The target is the type I restriction modification DNA specificity protein from Vagococcus fluvialis.

Target sequence: MKNNSIIKLNELAEFISGKNNNRLTDTVEEYSIQDFEYDLLHPYKQQGNSSSSKDSSTITPGDIIINLQTGKAAVAGLNSSKKHFPQQFSKIILKKDIPSFYILYLINEDRNFQKEKLIYSTGSVIKRLSNNGLGQCSVKRLPLNEEKTIGDIYINAVNMHTQTIEQANKLLSLNLETLNKYVNSNNSSKEGK

Starting binder sequence: MTVIEEIELAIKSNKELLEEYKRALRERGGSMSEELRQDHRKMIKEIKKQIRLFEKLKRLALQ

Computed backbone of the complex, before any changes:
Amino acid sequence: MKNNSIIKLNELAEFISGKNNNRLTDTVEEYSIQDFEYDLLHPYKQQGNSSSSKDSSTITPGDIIINLQTGKAAVAGLNSSKKHFPQQFSKIILKKDIPSFYILYLINEDRNFQKEKLIYSTGSVIKRLSNNGLGQCSVKRLPLNEEKTIGDIYINAVNMHTQTIEQANKLLSLNLETLNKYVNSNNSSKEGK
Amino acid sequence: MTVIEEIELAIKSNKELLEEYKRALRERGGSMSEELRQDHRKMIKEIKKQIRLFEKLKRLALQ
Repeated sequence: MKNNSIIKLNELAEFISGKNNNRLTDTVEEYSIQDFEYDLLHPYKQQGNSSSSKDSSTITPGDIIINLQTGKAAVAGLNSSKKHFPQQFSKIILKKDIPSFYILYLINEDRNFQKEKLIYSTGSVIKRLSNNGLGQCSVKRLPLNEEKTIGDIYINAVNMHTQTIEQANKLLSLNLETLNKYVNSNNSSKEGK
Repeated sequence: MTVIEEIELAIKSNKELLEEYKRALRERGGSMSEELRQDHRKMIKEIKKQIRLFEKLKRLALQ
């Protein structure tokens, strides 16, 4: 039986804060909430090593981006590449050999992690999560193959969920388009009157 | 329930869902659009992968 250890997230990761910058040029797009929501539903699967710069507030596909207002983390995809992320977001750069999808699962769904995010959130009016607060949250280490399997189960569950929502949205759109065509179809009343 | 029993329930639930998708294609596939048939095939692939992953997690939990 292997011993499991508990360590703080700041021992496994570095955080790159977003920056609100009024110097954005015509060639640099800003990472939006819509981009984040898309990445949340379509987690990017890396091909090869992540080479994200830790001095950059721009996105490389595969980057782990956290929304500090909601406390949810996404893995940014190709459509988010090279976008500049503002102060609402942070990039999480893993320093240790730990599966990215396991970290994503912990941040988004693990009950103890959710409790700790609340404990370490600060603010007098609205509690907000910070990089320092995230860094204080506990990560339970497991054998690497278990961490990887848990992360893969999580991402596959997200993909199944996204596919179900997309199928439901297609069915709704079909029904609504049919009604719209019926209500707006040509008829003899156009002649008279 | 034990952790192993929870994993076994997840496997069973995913196998039941898999059979529902397979049955839908078999029984209603002819009346589906090609896009809807492909959506079902993609879901079948993902459910099969989930079953394999939970079976792997079960084996790791028993070590």

All structures and binding outcomes here were predicted by computation, and none was measured in an assay.

The first step, F54R with L57K, scored far below the starting design, which remained the incumbent. On the binder's second helix, F54 had rested against target I153, and L57 against target T149 and I153. The variant could not be placed reliably, plausibly because two positive charges now faced a nonpolar patch.

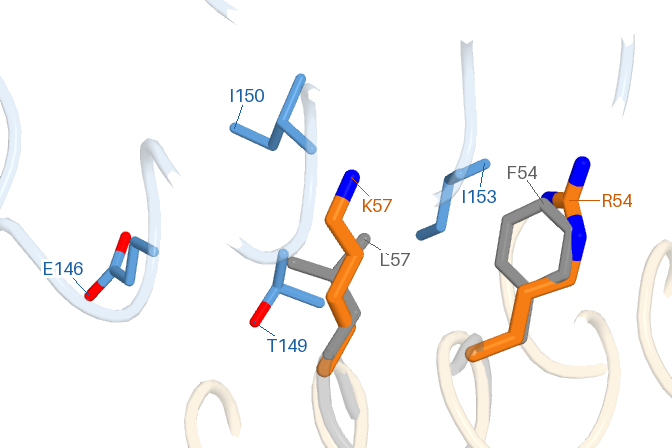
F54R and L57K overlaid on the earlier pose near target E146, T149, I150 and I153, with old side chains gray, new ones orange and target residues blue. Here and below, any dashes link polar atoms that lie close in one sampled model; a bond that most other predictions lack is treated as absent in the text.

Q50F with F54W scored level with the incumbent and was not kept. Binder Q50 had hydrogen-bonded to target N156 and the backbone of I153. Phenylalanine gave up those bonds but covered the same surface plus target A157, perhaps an even trade. The tryptophan stayed against target I153.

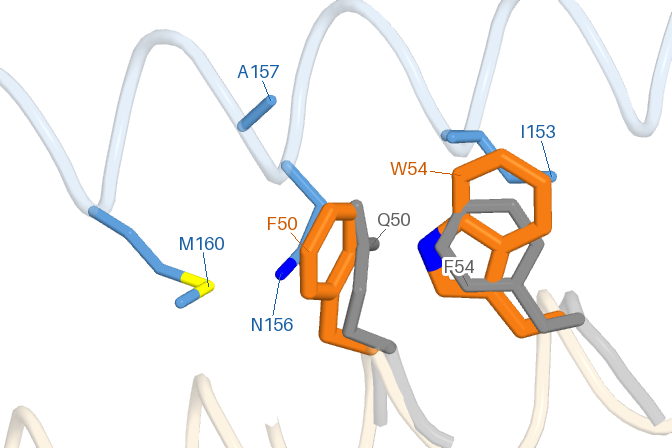
Q50F and F54W beside target I153, N156, A157 and M160.

K42H and K56H together were computed to be unfavorable. Binder H42 added a hydrogen bond to target Q163, but H56 scarcely reached target T149, where the lysine had lain. The lost reach may have outweighed the new bond.

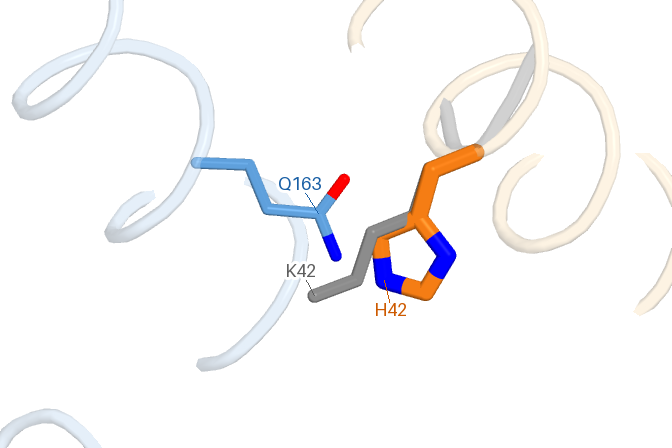
K42H beside target Q163.

The next step, D39S with L57A, was expected to hurt. The serine hydrogen-bonded to target Q163 and Q167, and binder Y21 also bonded to Q167, but the salt bridge from D39 to target K170 was gone. Alanine only grazed target T149 and I153, and binder K56 left T149 as well. The added hydrogen bonds apparently could not replace the charge pair and the nonpolar cover.

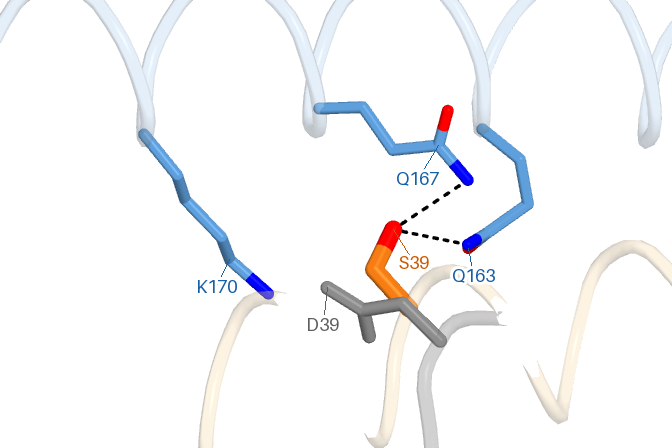
D39S with target Q163, Q167 and K170.

Q50E with L53K scored far below the incumbent. No dependable complex emerged, so only the old contacts offered clues. Binder L53 had sat against target D152 and I153. Lysine might have paired with the aspartate, but would have covered the isoleucine poorly, while glutamate could not donate Q50's hydrogen bond to the target backbone. This step did not separate the two effects.

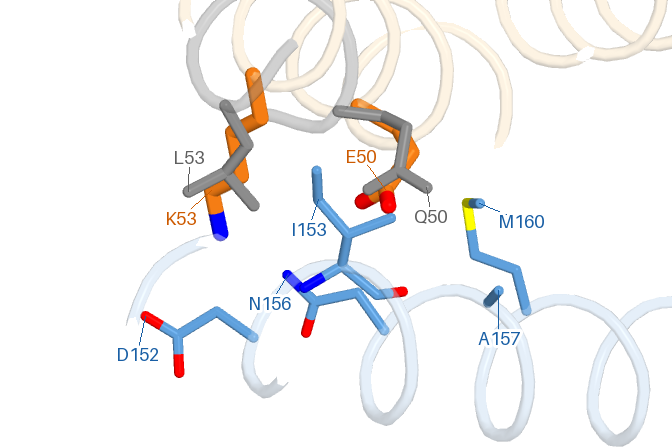
Q50E and L53K near target D152, I153, N156, A157 and M160.

E46L with I47L was computed to be favorable and became the incumbent. Binder L46 kept the backbone hydrogen bond to target N156 and added contact with N159 and M160, while L47 settled against M160, which the isoleucine had only brushed. Binder D39 also gained a hydrogen bond to target Q163. Enclosing the methionine in nonpolar side chains was a likely benefit, though neither leucine was tried alone.

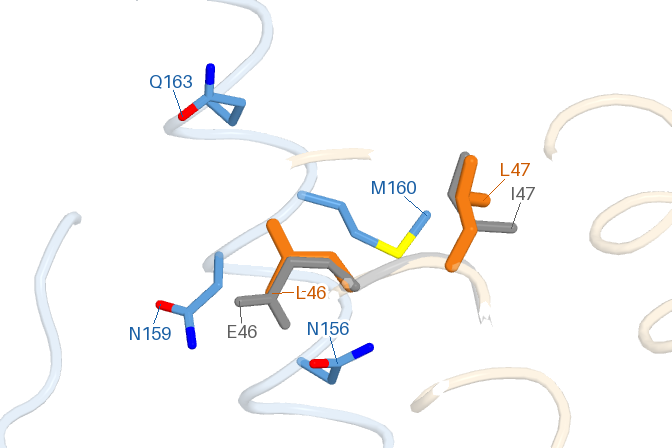
E46L and I47L with target N156, N159, M160 and Q163.

A large drop in predicted binding came with N14Q and L53V, which were expected to hurt badly. Position 14, on the binder's first helix, stayed marginal to target M160. Valine held target I153 but lost D152, and the binder's L46 bond to N156 and K56 contact with T149 both disappeared. The shorter, beta-branched residue may have unsettled the helix's seating.

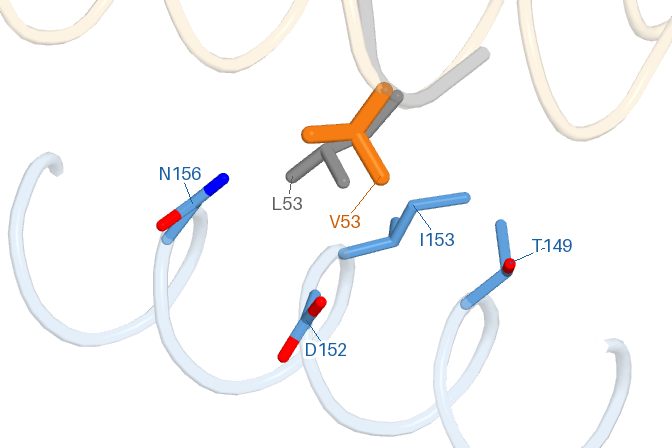
L53V with target T149, D152, I153 and N156.

L9E with D39N made no appreciable computed difference, and the incumbent stayed. Binder position 9 had no lasting target contact in either form. Asparagine remained against target Q167 but lost the Q163 hydrogen bond and the K170 salt bridge, suggesting that these were dispensable here.

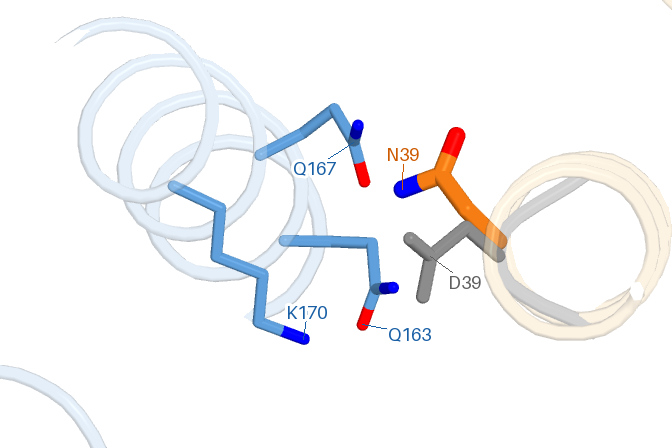
D39N near target Q163, Q167 and K170.

D39Q paired with L60S scored below the incumbent. Glutamine lost the same interactions as asparagine had. Near the binder's C terminus, L60 had spanned target N145 and E146, whereas serine reached only E146. That made position 60 the likelier cause, although glutamine's extra length could also have mattered.

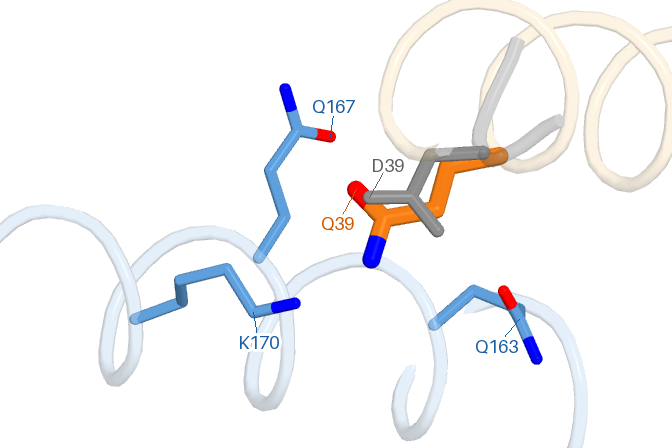
D39Q near target Q163, Q167 and K170.

L53F with K56A was computed to be strongly unfavorable. The binding geometry became uncertain. A rigid ring may have fitted poorly where leucine met target D152 and I153, and alanine would have lacked the lysine's reach to target T149.

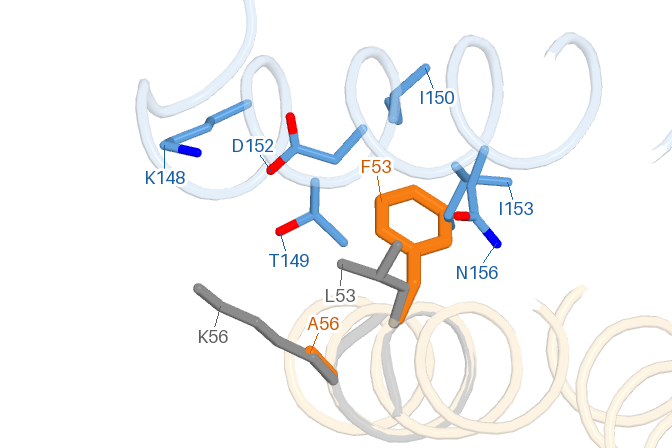
L53F and K56A overlaid on the earlier pose, with target K148, T149, I150, D152, I153 and N156.

E35R and M43I together scored far below the incumbent. Binder E35 had formed a salt bridge with target K170, and arginine put a like charge there instead. Binder I43 kept target Q163 but lost the methionine's contact with M160. Both repulsion and lost nonpolar contact could have contributed.

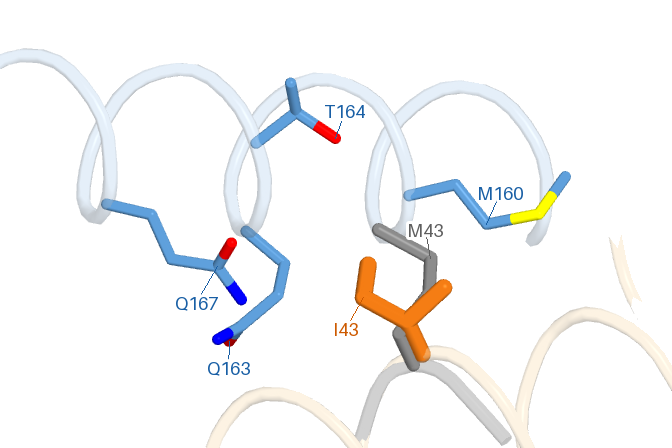
M43I with target M160, Q163, T164 and Q167.

L46Y with L53R was expected to hurt severely. The model found no convincing arrangement of the two chains. Tyrosine may have been too bulky beside target N159 and M160, and arginine put a charge over target I153. Every variant replacing binder L53 had now fared very badly, though always with a second mutation present.

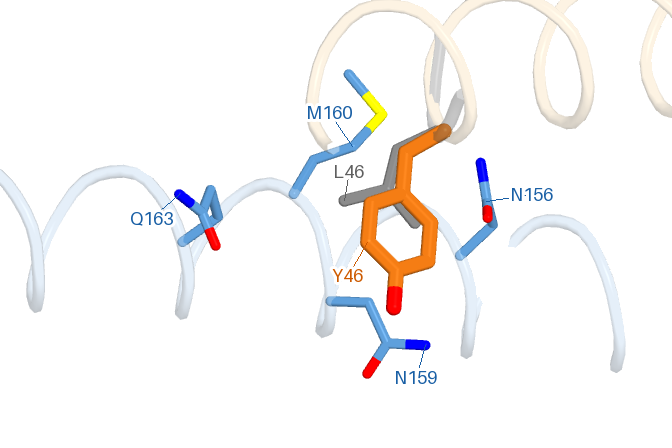
L46Y overlaid on the earlier pose, with target N156, N159, M160 and Q163.

S13A with Q50E scored about even with the incumbent and was set aside. Binder position 13 made no persistent target contact. E50 lost the bond to the backbone of target I153 but still touched I153, N156 and M160 and hydrogen-bonded to N156. This tolerance pointed to L53K as the main trouble in the earlier pairing, although the background had since changed.

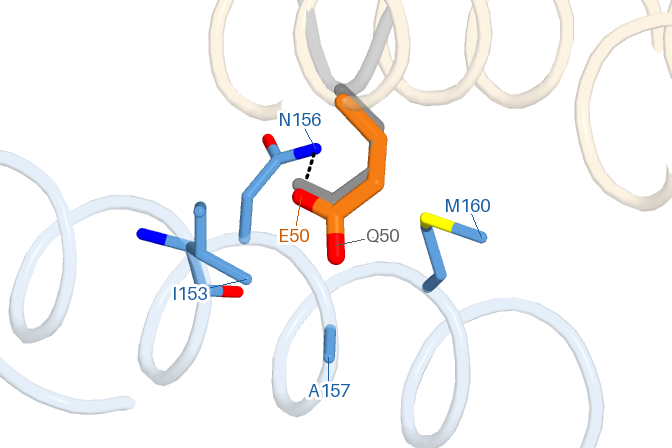
Q50E with target I153, N156, A157 and M160.

The combination of L46P and L60Q was computed to be unfavorable. Binder Q60 gained hydrogen bonds to target T149 and the backbone of N145. Proline, however, lost target N159, and the binder's D39 and K42 lost their interactions with target Q163. A proline in mid-helix probably distorted that stretch, which would have masked any benefit from the glutamine.

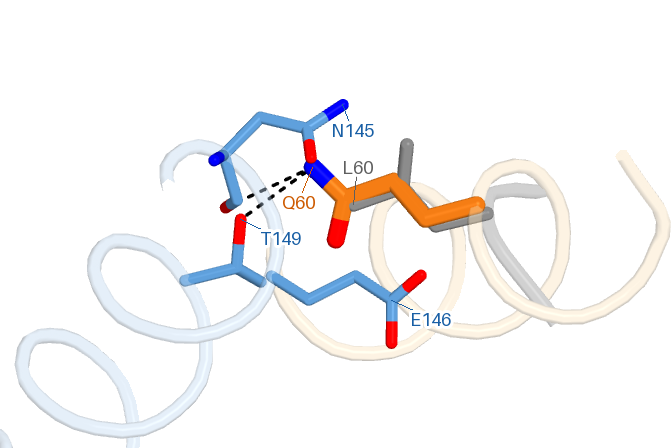
L60Q with target N145, E146 and T149.

L36E with F54W scored above the incumbent and replaced it. Binder L36 had only skimmed target Q167, and glutamate made no regular contact. W54 lay against target I153 as phenylalanine had, while binder L57 newly reached target I150. Fuller cover of this nonpolar patch may have helped, but F54W had brought no gain alongside Q50F, so neither mutation could be credited alone.

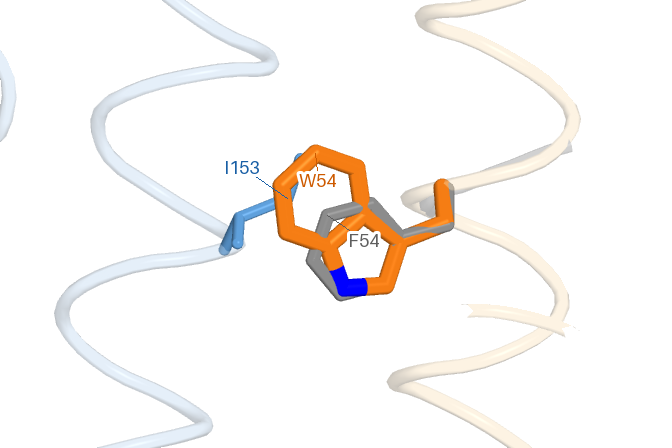
F54W beside target I153.

K48E with L62E was expected neither to help nor to hurt, and was not retained. Both positions lay on the binder's second helix without sustained target contact, consistent with their tolerance of negative charge.

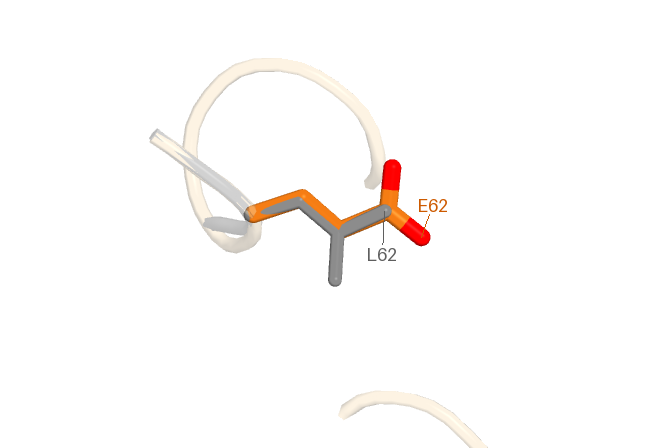
L62E, with no target residue close enough to be drawn.

D39R with L57H scored far below the incumbent. The variant had no trustworthy bound position. Arginine would have brought positive charge toward target K170, and histidine a polar ring to where leucine had covered target T149, I150 and I153.

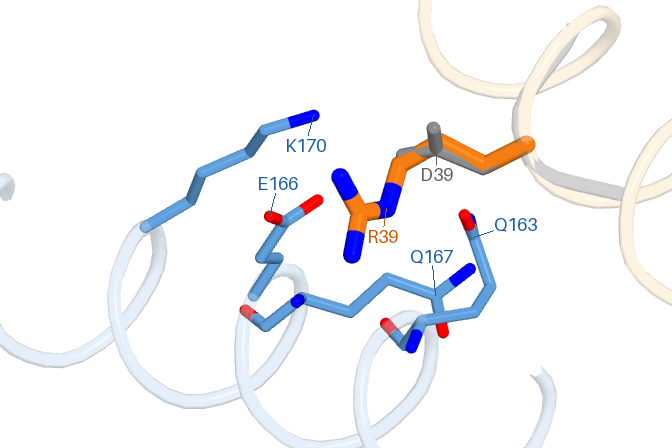
D39R overlaid on the earlier pose, with target Q163, E166, Q167 and K170.

The best design overall carried L36E, E46L, I47L and F54W. It scored far above the start, with a confidently predicted interface.

Final binder sequence: MTVIEEIELAIKSNKELLEEYKRALRERGGSMSEEERQDHRKMIKLLKKQIRLWEKLKRLALQ

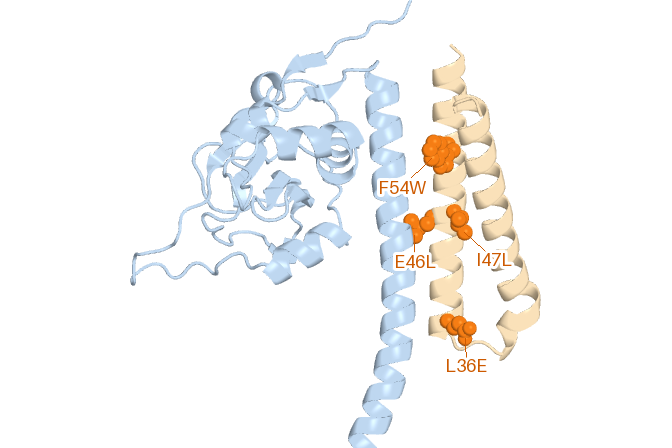
The whole final complex, with the target pale blue, the binder pale orange and side chains that differ from the start as orange spheres.

The predictions favored a binder helix laid along the target's helical surface from N145 to K170, with nonpolar side chains over two patches. Around target I153, they favored leucine at binder positions 53 and 57 and an aromatic residue at 54. Around target M160, they favored methionine at 43 and leucines at 46 and 47. Between the patches, position 50 accepted glutamine, glutamate or phenylalanine, so its hydrogen bond to the target backbone appeared optional.

At one end, the preferred designs kept binder K56 and L60, long enough to reach target T149, N145 and E146. At the other, they kept K42 against target Q163, and acidic E35 and D39 facing target K170, although asparagine was tolerated at 39. Because mutations came in pairs, these preferences remained inferences. The predictions argued against positive charge near target K170, charged or polar groups at binder 53 and 57, any reshaping of L53, proline within the helix, and exchanging nonpolar contact for extra hydrogen bonds.